The target is a UspA domain-containing protein from Mesangiospermae, shown here as what may be a single domain: MGEKPVMVVGLDDSEYSFYALEWTLEHLFRSSPPPFKLLIVHAKPTATSAIGLAGPGGADVLPYVEADLRKISSRIAEKAKKICSAKSVNDVVVEIAEGDARSVLCDAVEKHHASMLVVGSHGYGVLKRAVLGSVSDYCAHHTHCSVMIVKRPKIKA

The starting design is a 76-residue minibinder: EEEEVEIEKFFATSPDGTKEEVYVVRYEDDDGDVFEFEFEIIRNENGSTTIYLSSEPGAPPLPNSALRLILELAEQ

Here is the predicted structure of the unmutated complex.
């Protein structure tokens, strides 16, 4: 009855996704206690999908590609926790799941009964002008979760 | 003084007939500079809600009244 709703923030190695995370923390997690339980979800690509192969020689590089993807995912998770800590948000869970970002995020929303999914513009394959991303379309077929798309403004020098 | 907030709501229909609600929030920082925050609410046919957000570069945090409105709209 007093349980907080869950908010999922989708994160990859893009400036757009980190902007969305920082915006979320700064705007939606200002109060104490915060209005949501924060879950950060990163979709790690499979080694096979990252190199896009079925040809000869590809299997020889799979262990190296897998190791690199794991390191990248660990750095993303560490950076996310650091950003959250810098904003005094320490009650945060970071999940890394292997797969397509759309499937991973929608599954996380369903698994955790999230009320809101936050994604950055262009971090998950969305086009310019923040067309409703394929993530929001996919989740609409599987959940009734609200989707918040945070667009990074252009900064002119 | 930072709590002086103006919120305007507009209704728009896209060329494809999609109904849109657009909100423009105007608020000030400590120096009296005025900032705008715009968000769109799209009610999808499947019952889900999509909220499109954009703020000016360097804008201060959104006022609490605007945040409450966004969250209330998302819960519909």
């Amino acid at each position: 009855m007093g349980e907080k709703p869950v908010m999922v923030v989708g994160l990859d190695d893009s400036e757009y996704s980190f902007y969305a995370l920082e915006w979320t923390l700064e705007h939606l997690f200002r109060s104490s206690p915060p209005p949501f339980k924060l879950l950060i979800v990163h979709a790690k690509p499979t080694a096979t999908s990252a190199i896009g192969l079925a040809g000869p020689g590809g299997a020889d590089v799979l262990p190296y590609v897998e190791a690199d993807l794991r390191k990248i995912s660990s750095r993303i998770a560490e950076k996310a926790k650091k950003i959250c800590s810098a904003k005094s948000v320490n009650d945060v869970v970071v999940e890394i799941a292997e797969g397509d970002a759309r499937s991973v995020l929608c599954d996380a929303v369903e698994k955790h009964h999230a009320s809101m999914l936050v994604v950055g513009s262009h971090g998950y394959g969305v086009l310019k002008r923040a067309v409703l991303g394929s993530v929001s379309d996919y989740c609409a077929h599987h959940t009734h979760c609200s989707v918040m798309i945070v667009k990074r403004p252009k900064i002119k020098a | 003084e930072e709590e002086e907030v103006e919120i305007e709501k507009f209704f728009a229909t896209s060329p494809d007939g999609t109904k849109e609600e657009v909100y423009v929030v105007r608020y000030e920082d400590d120096d009296g500079d005025v900032f705008e925050f715009e968000f769109e609410i799209i009610r999808n046919e499947n019952g889900s809600t999509t909220i499109y957000l954009s703020s000016e570069p360097g804008a201060p945090p959104l006022p609490n009244s605007a945040l409450r409105l966004i969250l209330e709209l998302a819960e519909q």

The site centers on a target strand running from S146 to V150. The binder lays its fourth strand alongside, with T49, I51 and L53 making backbone hydrogen bonds to the target's V147, I149 and K151. On one flank, the binder touches a target helix bearing W23, E26 and H27, and beyond the strand lies the target's lysine-rich tail, K151 to K156. Every structure and binding effect described here is computed, and none is measured.

The first variant pairs F37N with L71A, and its predicted binding deteriorates relative to the starting design. The binder's F37 rests against the target's W23, and its L71 against the target's F36. Both replacements remove hydrophobic surface, a plausible reason why the variant has no reliable pose, though their effects cannot be separated.

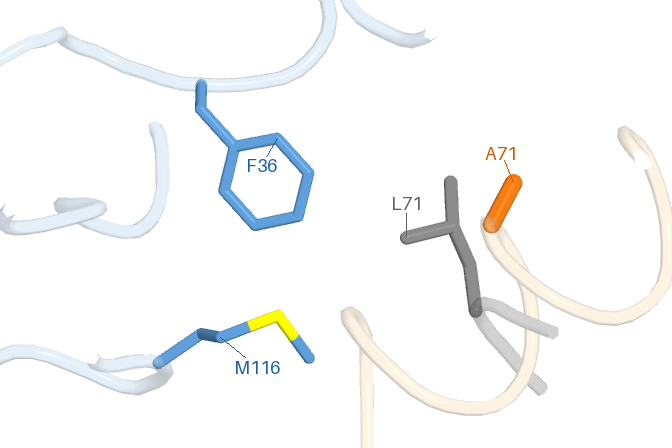
L71A is shown near the target's F36 and M116, with the old side chain gray, the new one orange and target residues blue, as in all the close-ups. In every panel, a dashed line is a polar contact in that particular model; the description keeps to bonds found in a majority of the models.

With T49N, predicted affinity shows no real departure from the best design so far. This fourth-strand position bonds to the target's V147 through its backbone, and asparagine does so just as threonine does. A contact made by the main chain can often survive a change of side chain.

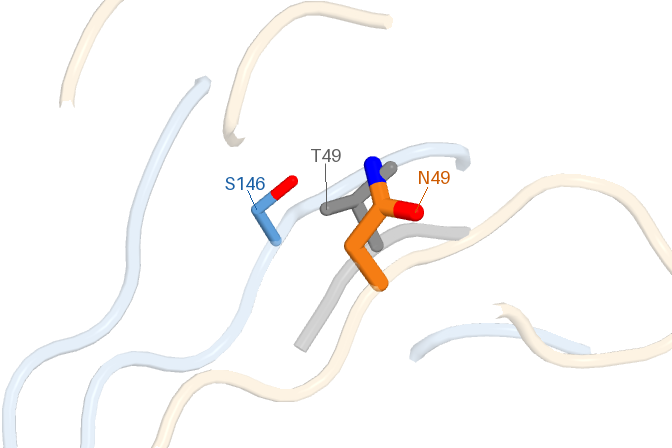
T49N is shown beside the target's S146.

Carrying Y52L, the binder is expected to track the best design so far closely. Tyrosine lies against the target's I149 and K151, whereas leucine keeps I149 and exchanges K151 for K128 and L132. One set of packing partners seems to compensate for the other.

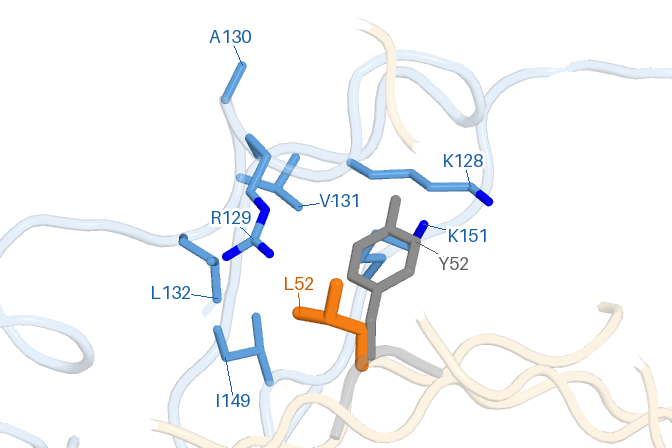
Y52L is shown with target residues including K128, L132, I149 and K151.

In this model, I42L, I51Y and L53W together appear to leave the binder worse at binding the target, and its placement becomes uncertain. I42, on the third strand, only grazes the target's L132. I51 and L53, however, sit in the paired strand and share the target's M148, with L53 also reaching its W23 and V150. Large rings may overcrowd that space.

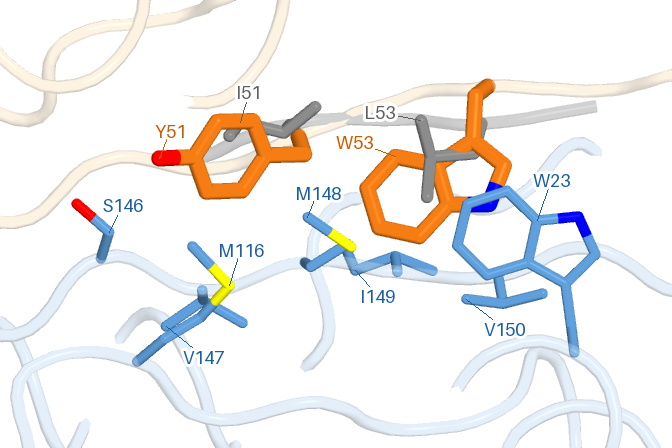
L53W and I51Y are shown on the earlier design's pose, near the target's W23, M116, M148 and V150.

For S48M, predicted binding is essentially unchanged. Serine, at the start of the fourth strand, hardly reaches the target's A140 and C145. The longer methionine settles against the target's H144 and C145, but the binder's Y52 loses its contact with the target's K151. Added packing in one place does not guarantee a net gain.

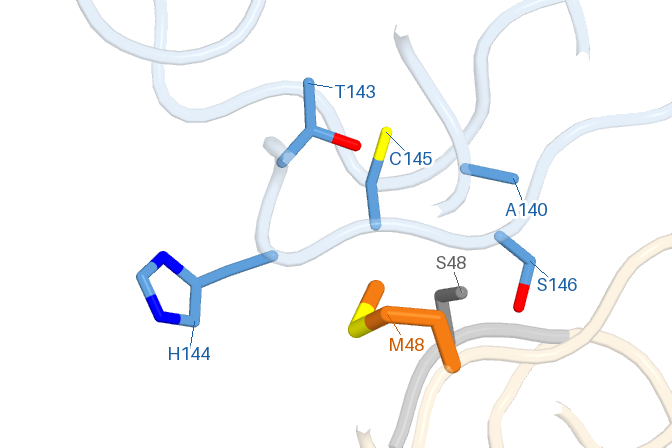
S48M is shown beside the target's A140, H144 and C145.

Combining F37R, I51L and L62K brings a decline in predicted affinity, with no trustworthy pose. Charged side chains replace hydrophobic ones that cover the target's W23 and, from the loop at position 62, its H27. Leucine also reshapes the contact point for the target's M148. Lost hydrophobic packing is a likely cause, but no single mutation can be blamed.

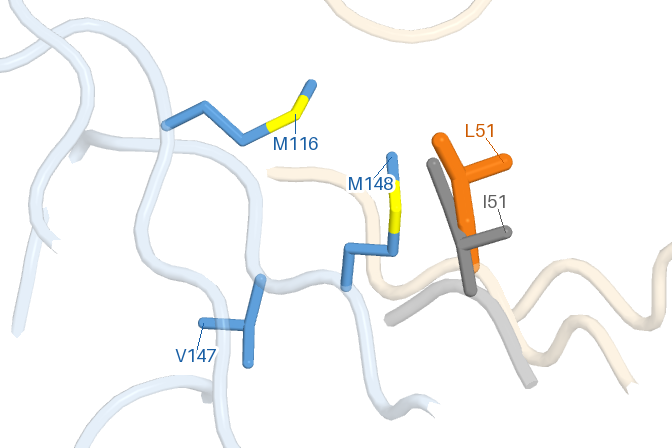
I51L is shown with the target's M116, V147 and M148.

With S48D, L71V and A74E included, the binder is expected to underperform the best design so far. Valine shortens the helix side chain that meets the target's F36. Acids arrive near the target's A140 and at position 74, whose backbone bonds to the target's S146. Burying charge could be costly, although the pose is too uncertain to confirm it.

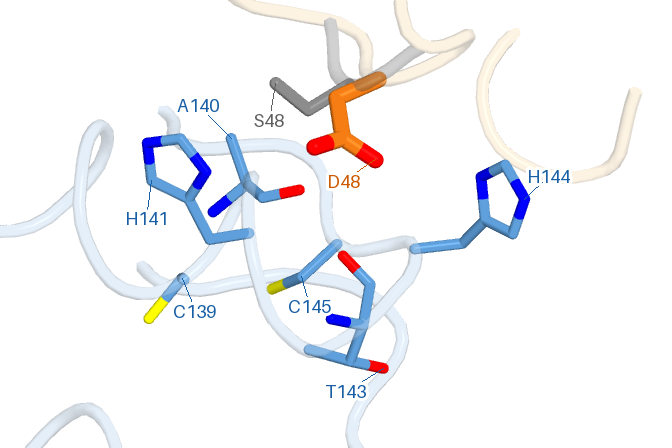
S48D is shown near the target's A140, H144 and C145.

T50L appears to leave the binder no better or worse in the model. Threonine touches the target's I149 from the paired strand, and leucine is chemically a reasonable partner for isoleucine. The variant cannot be placed with confidence, however, so this tie is doubtful. The starting design remains the best so far.

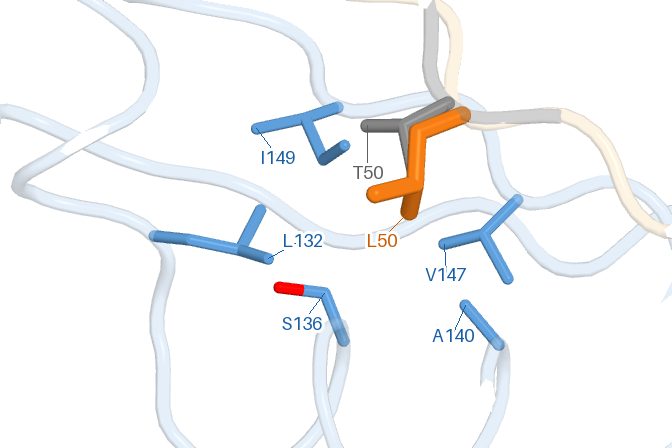
T50L is shown with the target's L132, V147 and I149.

For F35W, predicted binding improves greatly. Neither phenylalanine nor tryptophan holds a steady contact with the target from this third-strand position, so the contacts do not explain the gain. The larger ring might stabilize the binder's own fold, but that is conjecture. F35W is carried forward as the best design so far.

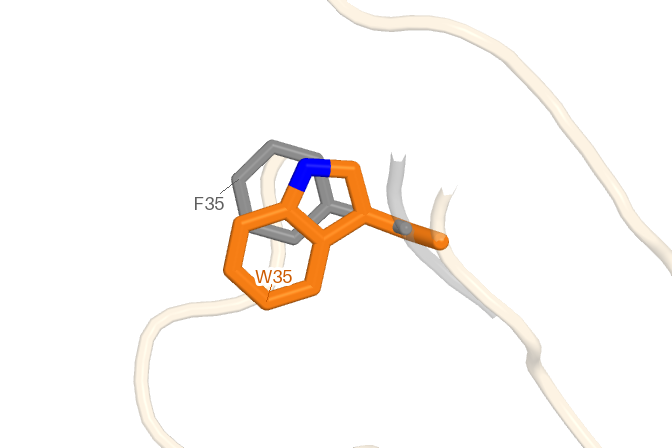
F35W is shown with no target residue close enough to be drawn.

Predicted affinity with Y52F falls below that of the best design so far. Phenylalanine keeps the packing on the target's I149 and adds its L132, while the binder's L62 stops packing against the target's H27. The missing hydroxyl is an incomplete explanation, since leucine also lacks one and is tolerated here in the starting design.

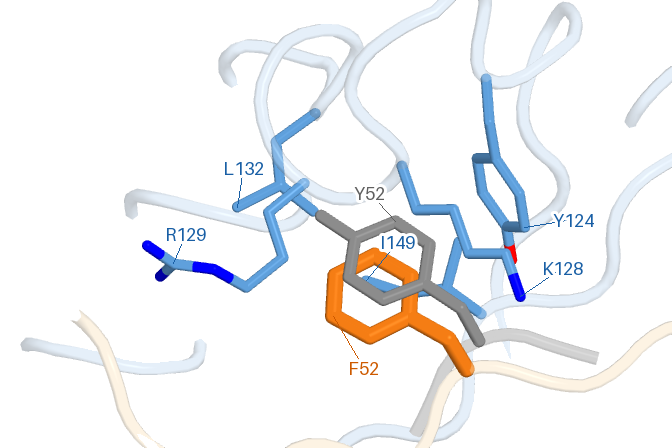
Y52F is shown near the target's K128, L132 and I149.

When A12E, L53V and P57E are all included, the binder is predicted to outbind the best design so far. Position 12, on the first strand, has no lasting target contact before or after. Valine, a good strand former, preserves leucine's backbone pairing and its packing on the target's W23, M148 and V150. In the following loop, E57 still touches the target's P153 and adds a backbone hydrogen bond to its K154, perhaps because removing proline frees the main chain. The binder's S55 also gains a hydrogen bond to the target's W23. No mutation can take sole credit, and all three are carried forward.

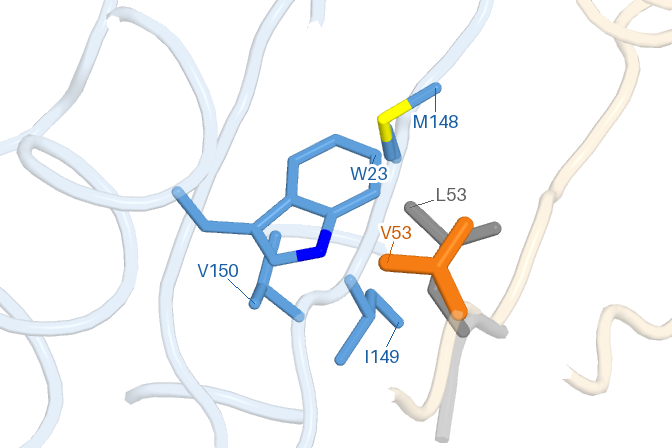
L53V is shown against the target's W23, M148, I149 and V150.

In this model, S55N appears to make the binder worse at binding. Serine, in the loop after the paired strand, hydrogen bonds to the target's W23 and pairs its backbone with the target's K154. Asparagine keeps W23 and adds the target's H27, but loses K154. The smaller serine may simply fit this junction better.

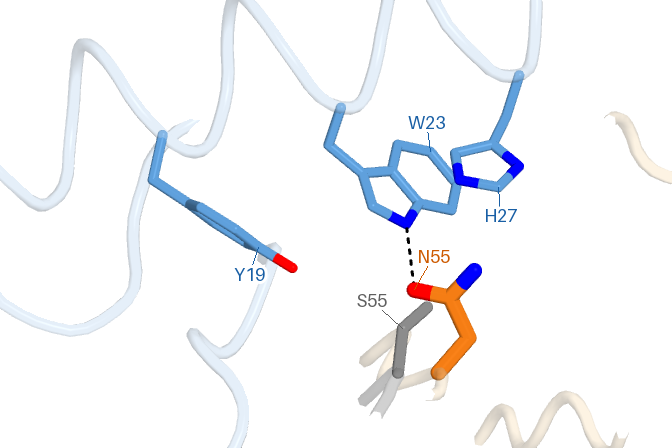
S55N is shown with the target's Y19, W23 and H27.

For E40I, I51M and P60Y together, predicted binding deteriorates sharply. Isoleucine removes a third-strand acid lying near the target's K151. M51 retains the strand pairing and the contact with the target's M148, and Y60 adds a backbone hydrogen bond from its loop to the target's H27. Yet the binder's T50 and V53 lose their packing on the target's I149 and V150, respectively, which suggests that the central strand sits less snugly.

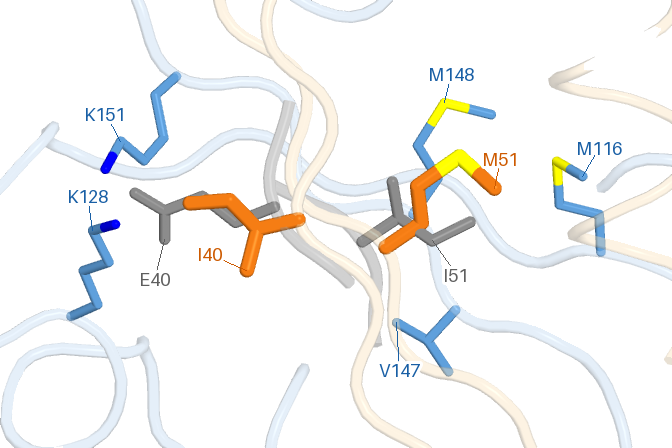
I51M and E40I are shown near the target's M116, K128, M148 and K151.

E56D produces no appreciable shift in predicted affinity. Either acid only brushes the target's P153, K154 and K156 from this loop position. Shortening a loosely engaged side chain while keeping its charge probably changes little.

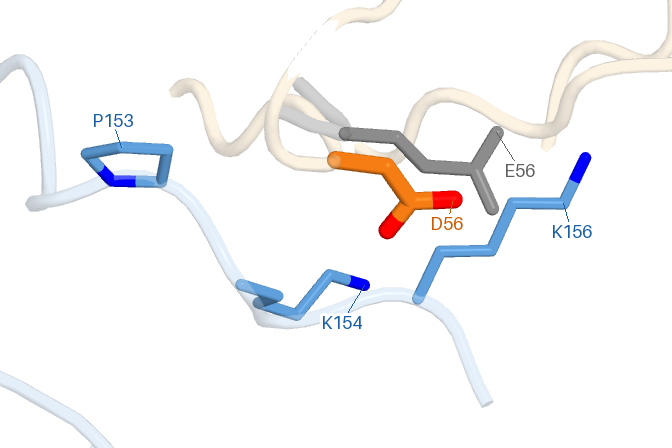
E56D is shown beside the target's P153, K154 and K156.

With T49V added alongside E56D, the binder is again expected to keep pace with the best design so far. D56 now rests on the target's K156, and V49 maintains the backbone bond to its V147. Threonine, asparagine and valine all serve at position 49, supporting the idea that its main chain does the work. Neither mutation is kept.

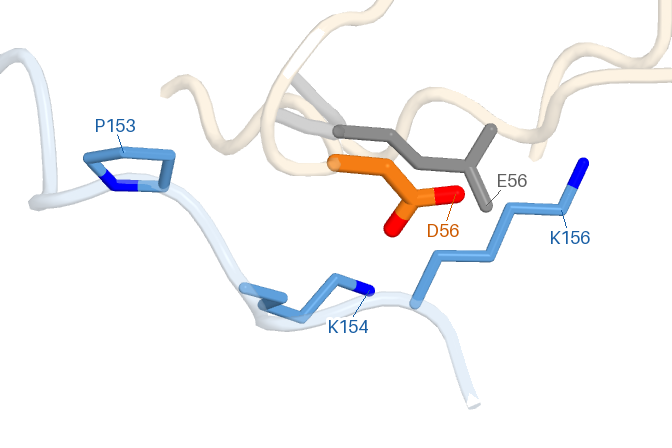
E56D is shown in this double variant with the target's P153, K154 and K156.

N46F with L62G appears to leave the modelled binder far worse at binding. The loop residue N46 makes a backbone hydrogen bond to the target's H144, whereas phenylalanine merely skims its A140 and H141. Glycine at 62 keeps the backbone bond to the target's R30 but drops the one to H27, possibly because the loop becomes more flexible. The binder's F37 and V53 also lose the target's W23 and V150, respectively. A new salt bridge from the binder's E40 to the target's K151 does not make up the difference.

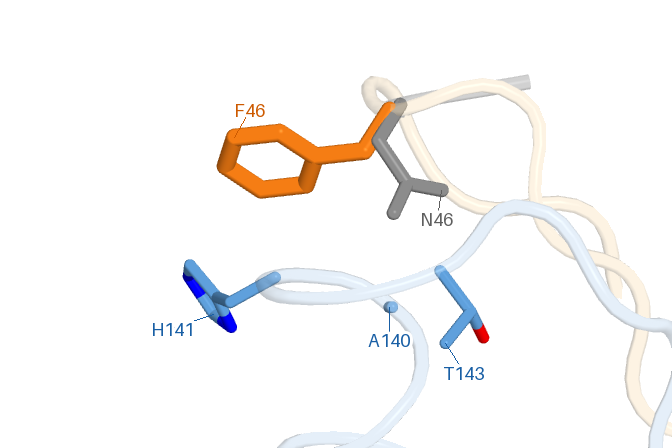
N46F is shown near the target's A140, H141 and T143.

For E38D with L67P, predicted binding improves. Aspartate preserves the third strand's salt bridge to the target's K154, and the binder's E36 now forms one with the same lysine. Proline, often tolerated near the start of a helix as here, keeps leucine's contact with the target's H27 but gives up its L28. The binder's L62 also regains its packing on that histidine. Better charge pairing may contribute, though neither mutation is tested alone. Both join the best design so far.

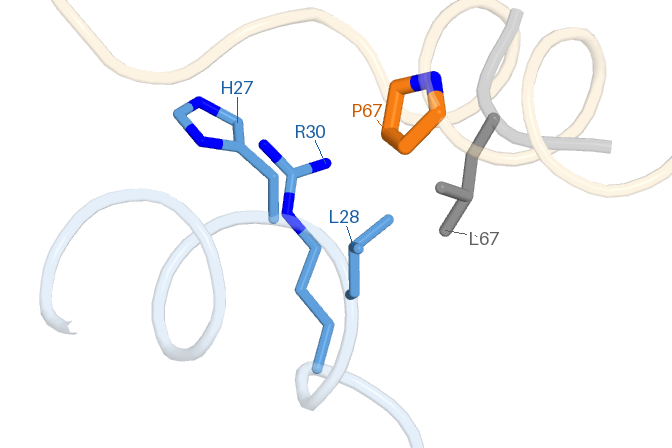
L67P is shown with the target's H27, L28 and R30.

Y52F, S55N and A74M together bring a drop in predicted affinity. F52 retains the target's I149 and K151 and adds its K128, while M74 trades a backbone bond to the target's S146 for packing on its S115 and M116. The binder's L62 loses packing on the target's H27 and its bond to R30. N55 keeps serine's bonds to the target's W23 and K154 this time, so losing K154 is not inevitable with asparagine. The drop agrees with the separate results for Y52F and S55N, leaving the effect of A74M unknown.

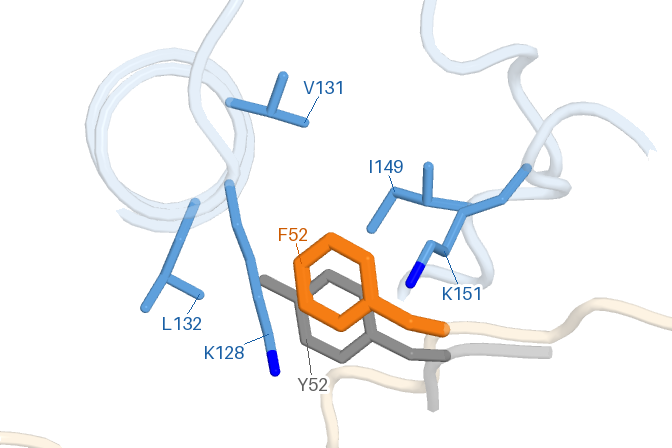
Y52F is shown with target residues including K128, I149 and K151.

With F37P, the binder is expected to fall far short of the best design so far. Phenylalanine covers the target's W23, while proline makes no stable contact. Its strand neighbors suffer too: the binder's V34 and W35 lose contacts they have by now made with the target's K156, and its E36 loses the salt bridge to the target's K154. Proline probably both removes aromatic packing and distorts the third strand.

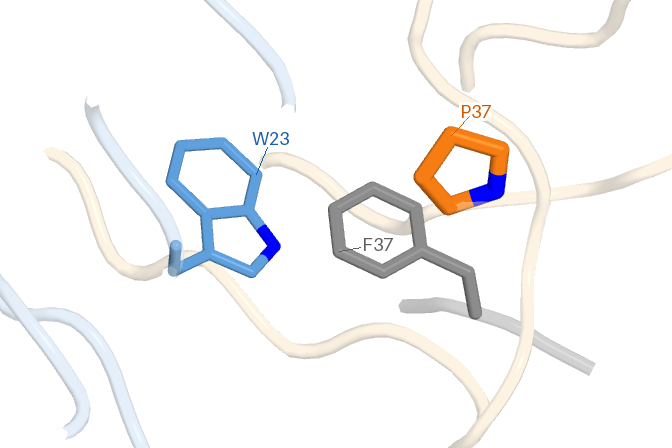
F37P is shown beside the target's W23.

The best design overall carries A12E, F35W, E38D, L53V, P57E and L67P. It has a confidently modelled interface and is predicted to bind far better than the starting design: EEEEVEIEKFFETSPDGTKEEVYVVRYEDDDGDVWEFDFEIIRNENGSTTIYVSSEEGAPPLPNSAPRLILELAEQ

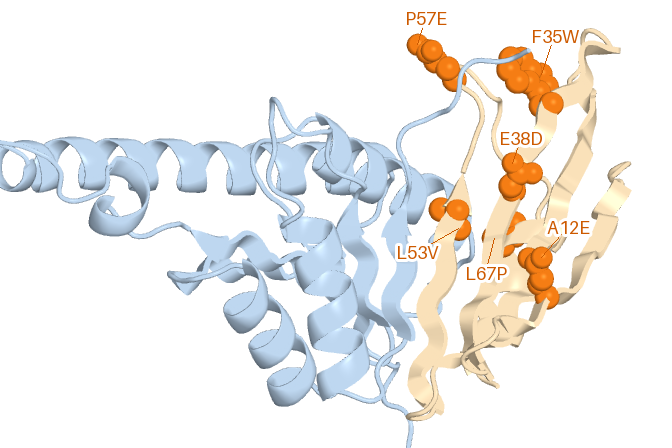
The final complex is shown with the target pale blue, the binder pale orange and the side chains that differ from the start as orange spheres.

For this target, the predictions favor a binder that pairs a strand with the target's V147, I149 and K151. Moderately sized aliphatic side chains, the binder's I51 and V53, cover the target's M148 and V150, while binder position 49 accepts several small residues. Tyrosine is favored over phenylalanine at binder position 52, and serine over asparagine at 55. On the helical flank, the models favor the binder's aromatic F37 against the target's W23, with hydrophobic L62, P67 and L71 over the target's H27, L28 and F36.

Toward the target's tail, the predictions favor acids at binder positions 36 and 38 for the target's K154, along with backbone bonds to it from positions 55 and 57. They also favor tryptophan at 35, the largest isolated gain, which lies against the target's K156 in the final model.

The clearest thing to avoid is proline at binder position 37. With less certainty, because these mutations come in groups, the predictions also disfavor polar residues at 37, bulky rings at 46, 51 and 53, glycine or lysine at 62, and smaller side chains at 71.